# Tuning a minibinder against the organic hydroperoxide resistance regulator

The starting design is an 85-residue, three-helix minibinder that lays its first helix against the organic hydroperoxide resistance transcriptional regulator from Pseudomonadota. Every structure and outcome here is computed, and none comes from an experiment.

Target sequence: MKIENPLALDNQLCFSLYATSLAITQVYKPLLQPLGLTFPQYLVMMILWKEDGVSLINVARQLGQQPGALTPVIKRMAEQGLLTRNRSADDERQLQIYLTEEGKQIREKALNVYACVVDQCGMTPTEIHRLKCELDALRERLLKA

Starting binder: SNWVAKKFVEFFKAFADFRFAADDVDDDELDEEDKRLIEEANRLAREALKMLLSLTEENAEEYARRFEEMERKIEELIREFVERH

Predicted complex (target, then binder):
Amino acid sequence: MKIENPLALDNQLCFSLYATSLAITQVYKPLLQPLGLTFPQYLVMMILWKEDGVSLINVARQLGQQPGALTPVIKRMAEQGLLTRNRSADDERQLQIYLTEEGKQIREKALNVYACVVDQCGMTPTEIHRLKCELDALRERLLKA
Amino acid sequence: SNWVAKKFVEFFKAFADFRFAADDVDDDELDEEDKRLIEEANRLAREALKMLLSLTEENAEEYARRFEEMERKIEELIREFVERH
């Protein structure tokens, strides 16, 4: 007798996820402009600040992007002087990505971006972590289904 | 059922790839053709979300096929956008 519509609930969640992703990108945009970074470039930089010398395929995998979508972003970052691309000694077709000194120095200014975004979200670090874990779990369930 | 949900997720992943490429071009560097490609991708995303909201067991197989077609359209938009930039 009771009617539960899981498709209706899932539909509401999908709208929320879509709208939230657009909103958070717009929050980042004005904060990243003074650093000379687009949002895609910022994501790449966060990976490289942790560990550079990684392959383009590895970066794409970490971001959940196809390598073809990442390639033009990496090219523009290299043209801007943020990183360099060197062929691997073991595989000439595989590029390794390294930060320049300019790319390394931007990291300190990026800490202010993170703090501002966290502040605008109005969430504690614990709340952010829990949300991320739940979103990651949902994505995994949808892909296995 | 689960098949249509999988196809929706695959479509939306392709759309995310498009947004990743498009977001790397400053707004003042987008010409009218770039804006047309972005609007078409956004239209497909809105359509996919509306379809998901109206999903039933009776239309699930048709919607899965339509999500696959929409994914192929996004892949073409990605190629066109990347080629221009």

On the binder's first helix, Phe20 sits among the target's Pro40, Leu63, Gln65, Ala69, Leu70 and Val73. Nearby, binder Asp24 hydrogen-bonds to target Thr38 and Gln41 and forms a salt bridge with Arg76. From the second helix, binder Leu49 rests on target Phe15 and Tyr18.

Each variant is made from the best design so far, called the reference, and compared with it. All swaps are in the binder.

## 1. N2A and L55V

Q: Asn2, in the first helix, has no lasting target contact, while Leu55, in a loop, rests on target Leu7. Is this pair predicted to help, hurt or be neutral?

A: Neutral, so the reference stays. Ala2 is also out of contact, and Val55 still meets target Leu7, which seems content with either hydrophobic partner.

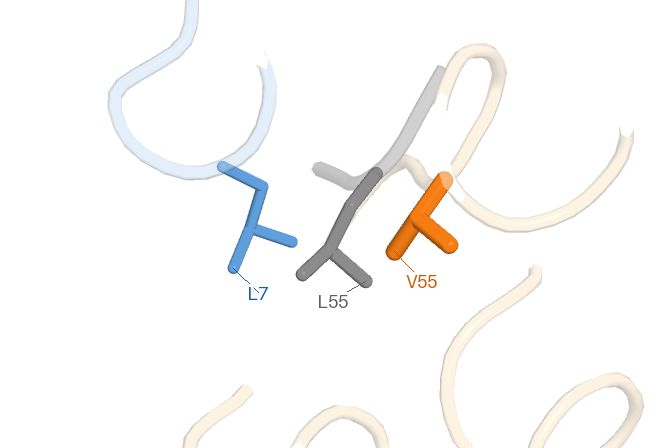
L55V beside target Leu7, with the old side chain in gray, the new one in orange and the target in blue. Throughout, dashed lines are the polar contacts of just the one model drawn; some don't hold up in repeat predictions, and the text doesn't count them.

## 2. I78F

Q: Ile78, in the third helix, makes no steady contact with the target. Would the I78F variant be expected to bind better or worse than the reference?

A: Better, and it becomes the reference. Phe78 packs against target Gly68 and Ala69. Such small residues leave an exposed surface that the longer, flat ring can probably cover where isoleucine falls short.

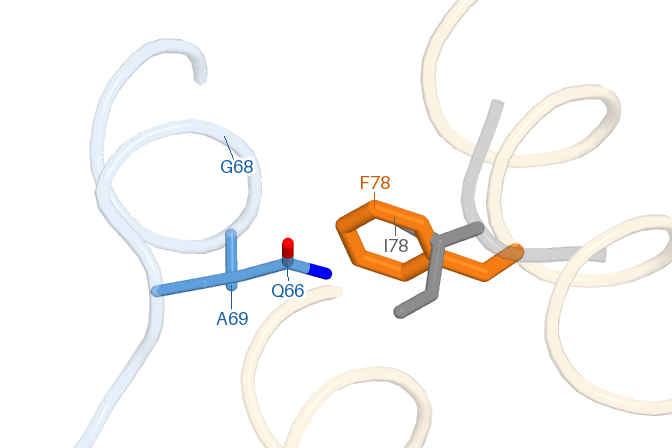
I78F with target Gln66, Gly68 and Ala69.

## 3. L49E and F78I

Q: Leu49 lies on target Phe15 and Tyr18, and Phe78 on Gly68 and Ala69. Do these swaps improve or worsen predicted binding?

A: They worsen it and are dropped. Glu49 keeps target Phe15 but loses Tyr18, and Ile78 is out of contact again. The salt bridge to target Lys29 passes from binder Asp27 to Asp23. Undoing I78F could explain the decline by itself, though a charge probably also suits the aromatic patch poorly.

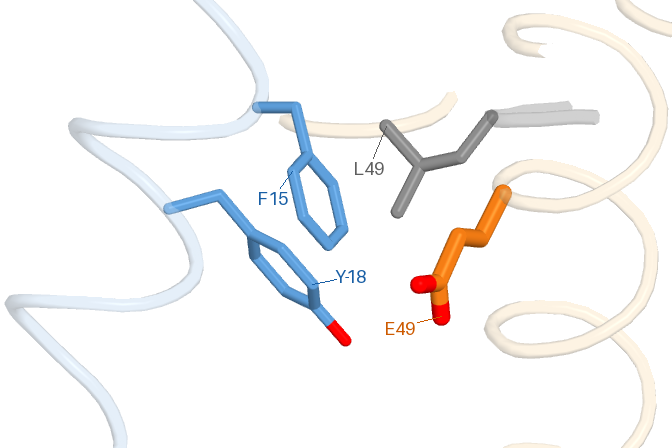
L49E with target Phe15 and Tyr18.

## 4. A16S

Q: Ala16, in the first helix, only grazes target Gln65. What is the expected affinity change for A16S?

A: An increase, making this the reference. Ser16 hydrogen-bonds to target Gln65, and binder Arg19 gains hydrogen bonds to target Thr25 and the backbone of Ser21. Binder Leu55 and Val82 lose their contacts with target Leu7 and Pro72. The gain may reflect this broader resettling as well as the added hydroxyl.

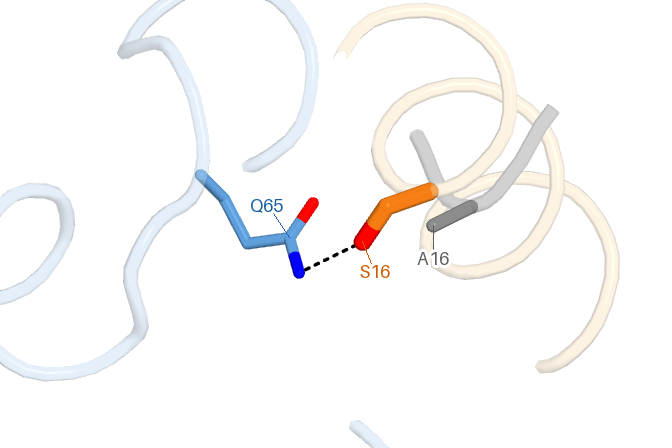
A16S with target Gln65.

## 5. L53A and T56V

Q: Leu53, in the second helix, touches target Asn11 and Phe15, while Thr56, in a loop, has no regular partner. How does this variant stack up against the reference on predicted binding?

A: Ahead of it, so both swaps carry forward. Ala53 just brushes target Asn11, and Val56 makes no steady contact. The contacts do not explain the gain, and neither swap can be credited alone.

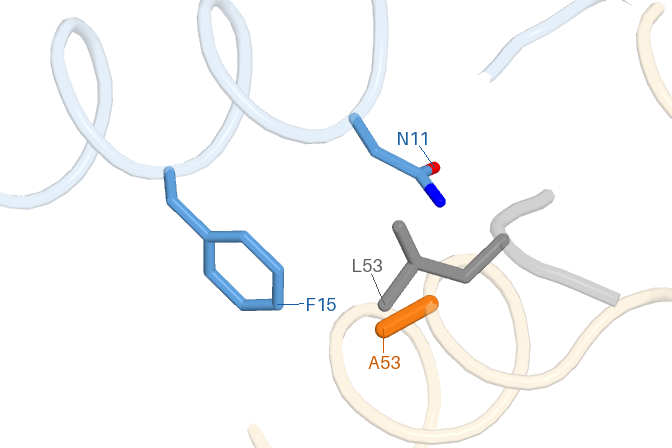
L53A with target Asn11 and Phe15.

## 6. E39A

Q: Glu39, in the second helix, does not engage the target. Is the E39A variant predicted to bind worse?

A: No, about equally, and the reference stands. Ala39 is also clear of the target, so this charge appears dispensable.

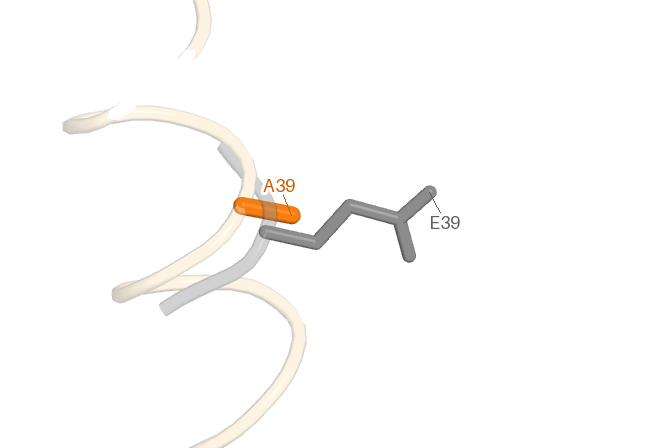
E39A, with no target residue near enough to draw.

## 7. E57K and E58K

Q: Glu57 and Glu58 begin the third helix, and neither holds a target contact. Is reversing both charges predicted to help, hurt or be neutral?

A: It hurts badly and is discarded. Neither lysine finds a steady partner, and binder Asp24 gains packing on target Gln41, so the contacts offer no explanation. The added positive charge may be unfavorable near the target, or may unsettle the start of the helix, where acidic residues usually fit well.

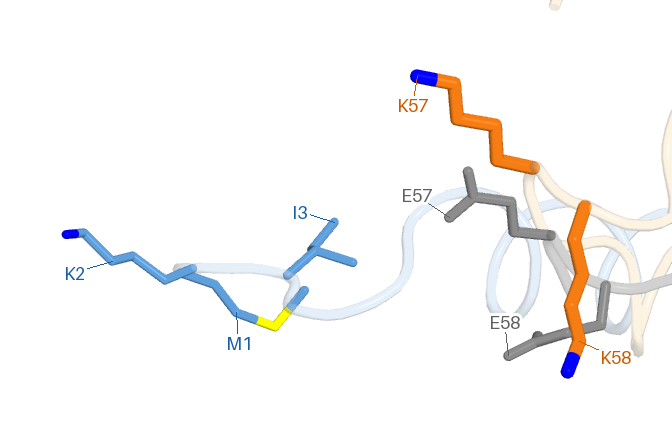
E57K and E58K with target Met1, Lys2 and Ile3.

## 8. A21V and V56T

Q: Neither Ala21, in the first helix, nor Val56, in the loop, stays in touch with the target. Would this variant be expected to bind better or worse than the reference?

A: Better, and it takes over as the reference. Val21 packs on target Ala69, while the restored Thr56 remains out of contact. Extra nonpolar packing beside binder Phe20 is a plausible cause, though the swaps are not tested separately.

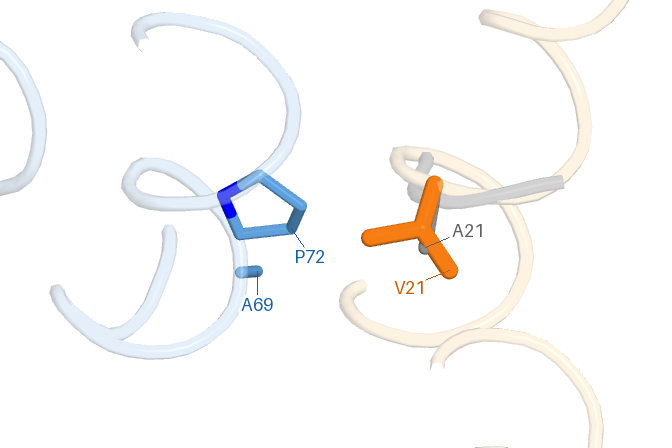
A21V with target Ala69 and Pro72.

## 9. D17N

Q: Asp17, in the first helix, hydrogen-bonds to the backbone and side chain of target Gln66 and packs against Gln66 and Ala69. Does D17N improve or worsen predicted binding?

A: Neither; it looks neutral, and Asp17 stays. Asn17 loses the side-chain bond but keeps the backbone bond and the packing. Size and polarity seem to matter more here than charge.

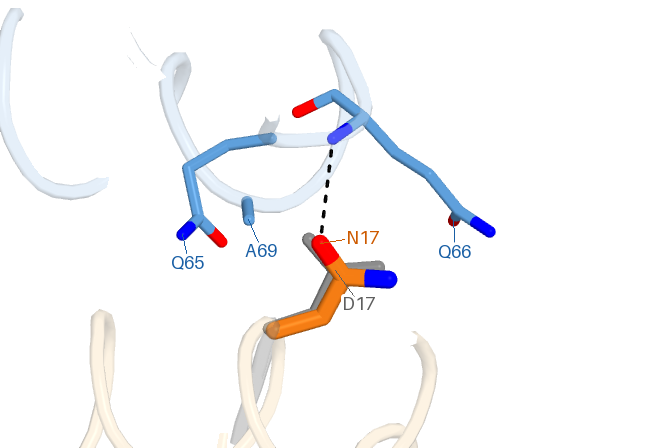
D17N with target Gln65, Gln66 and Ala69.

## 10. L30H and R46L

Q: Leu30, in a loop, has no steady target partner, and Arg46, in the second helix, skims target Tyr18. What affinity change is expected from this pair?

A: None to speak of, so neither is kept. His30 stays out of contact, and Leu46 only skims target Phe15. Binder Asp23 gains a salt bridge to target Lys29 and binder Val82 meets target Pro72, without evident benefit. Both swapped positions look peripheral.

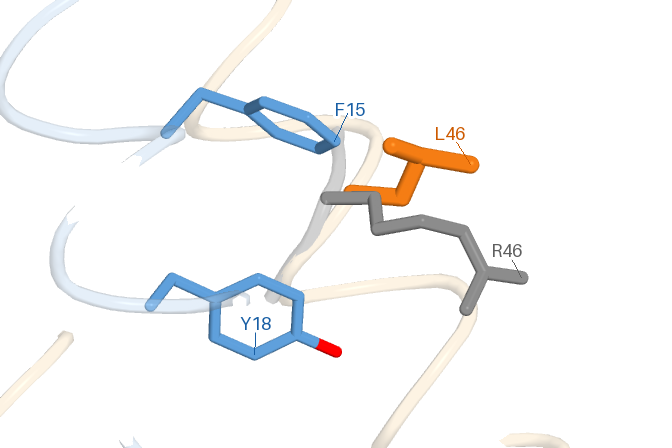
R46L with target Phe15 and Tyr18.

## 11. A53I

Q: Ala53 has no lasting contact in the current reference. How does A53I compare on predicted binding?

A: Roughly level, so alanine remains. Ile53 reaches target Asn11 and Phe15, as leucine did, and binder Val82 touches target Pro72. Bulk at this position apparently adds contact without adding value.

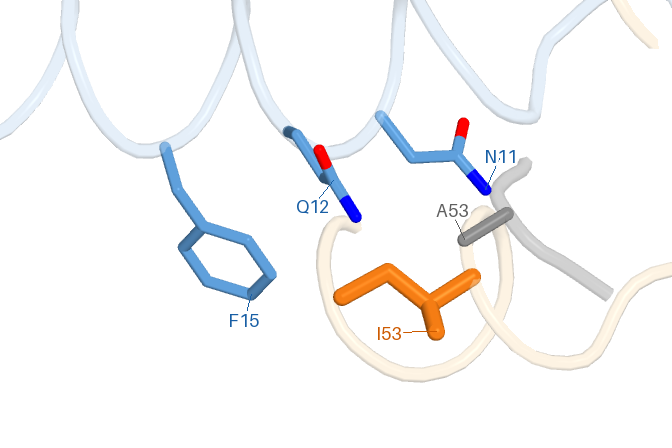
A53I with target Asn11, Gln12 and Phe15.

## 12. D23P and L49M

Q: Asp23, in the first helix, leans on target Pro40, and Leu49 lies against Cys14, Phe15 and Tyr18. Is this variant predicted to bind worse?

A: Yes, far worse, and it is set aside. No reliable bound arrangement emerges, so new contacts cannot be read. Proline lacks the backbone hydrogen a helix needs and may distort the segment carrying binder Phe20 and Asp24, but methionine's share is unknown.

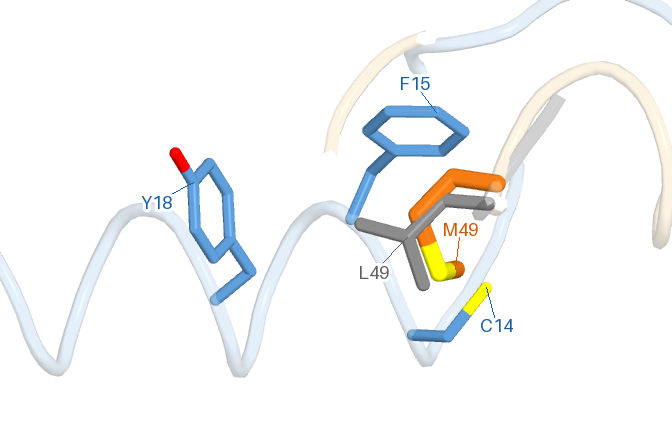
L49M laid onto the earlier design's pose, with target Cys14, Phe15 and Tyr18.

## 13. F20V

Q: Phe20 occupies the pocket formed by target Pro40, Leu63, Gln65, Ala69, Leu70 and Val73. Is F20V predicted to help, hurt or be neutral?

A: It hurts, and Phe20 stays. Val20 reaches only target Gln65. Binder Arg19 also loses its bond to the backbone of target Ser21, and binder Asp24 its packing on target Pro40. Valine is probably too short to fill this largely hydrophobic pocket.

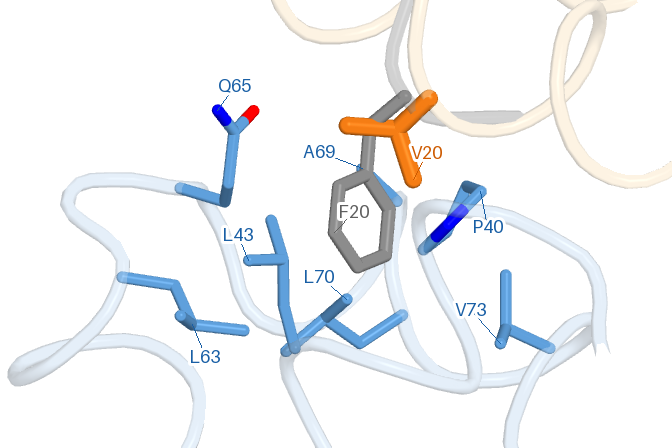
F20V with target Pro40, Leu43, Leu63, Gln65, Ala69, Leu70 and Val73.

## 14. S16N and A60V

Q: Ser16 hydrogen-bonds to target Gln65, and Ala60, in the third helix, has no steady contact. Would this variant be expected to bind better or worse?

A: Neither; about the same, leaving the reference unchanged. Asn16 only grazes target Gln65, while Val60 meets target Ile3 and binder Val82 meets target Pro72. The new packing may offset the lost bond, or that bond may matter little.

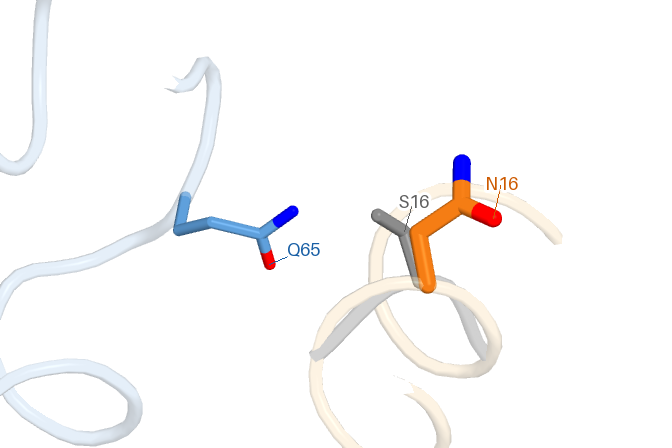
S16N with target Gln65.

## 15. V21E

Q: Val21 rests on target Ala69. Does V21E improve or worsen predicted binding?

A: It worsens it sharply and is not kept. Glu21 leaves target Ala69, packs on Pro72 and forms a salt bridge with Arg76. Binder Asp24 gains packing on target Gln41, but binder Arg19 loses its hold on target Ser21 and Leu22. A second acid competing with Asp24 for Arg76 may shift the helix, costing more than the bridge returns.

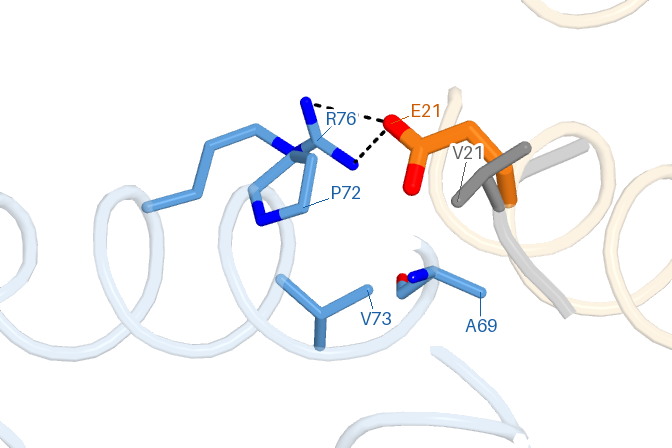
V21E with target Ala69, Pro72, Val73 and Arg76.

## 16. F20K

Q: Phe20 fills the target pocket lined by Pro40, Leu63, Leu70 and their neighbors. What is the expected affinity change for F20K?

A: A large decrease, so it is rejected. The variant has no dependable modelled position on the target. Lysine lacks the ring's broad surface and would likely bury a charge among nonpolar side chains.

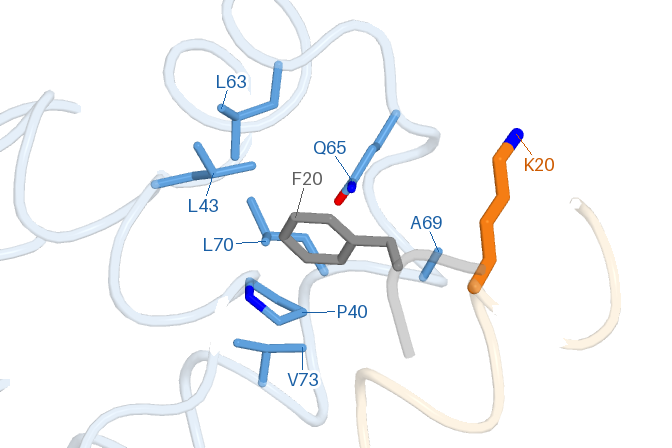
F20K with target Pro40, Leu43, Leu63, Gln65, Ala69, Leu70 and Val73.

## What this target wants

The best design overall is variant 8, which differs from the start by A16S, A21V, L53A and I78F. It is predicted to bind far better than the starting design, with a confidently modelled interface.

Final binder: SNWVAKKFVEFFKAFSDFRFVADDVDDDELDEEDKRLIEEANRLAREALKMLASLTEENAEEYARRFEEMERKIEELFREFVERH

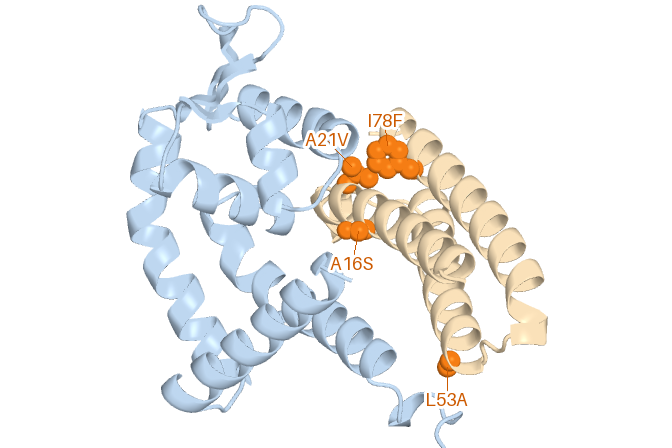
The final complex, with the target in pale blue, the binder in pale orange and the side chains that differ from the start as orange spheres.

The predictions favor an interface built around the binder's first helix, with a large hydrophobic ring at position 20 in the pocket by target Leu63, Leu70 and Val73. Target Ala69, next door, suits a compact nonpolar side chain at binder position 21 and an aromatic one at 78.

Polar contacts surround this core. Serine at binder position 16 pairs with target Gln65, and aspartate or asparagine at 17 with Gln66. Binder Arg19 bonds to target Ser21 and Thr25, and binder Asp24 to target Thr38, Gln41 and Arg76, though neither binder residue is swapped to test its worth. Binder Phe15, Ala45 and Leu49 form a second, nonpolar patch around target Tyr18, while position 53 needs no bulk.

The predictions disfavor valine or lysine at binder position 20, glutamate at 21, and lysines at 57 and 58 together. Proline at 23 and glutamate at 49 are also suspect, although each appears only alongside another swap.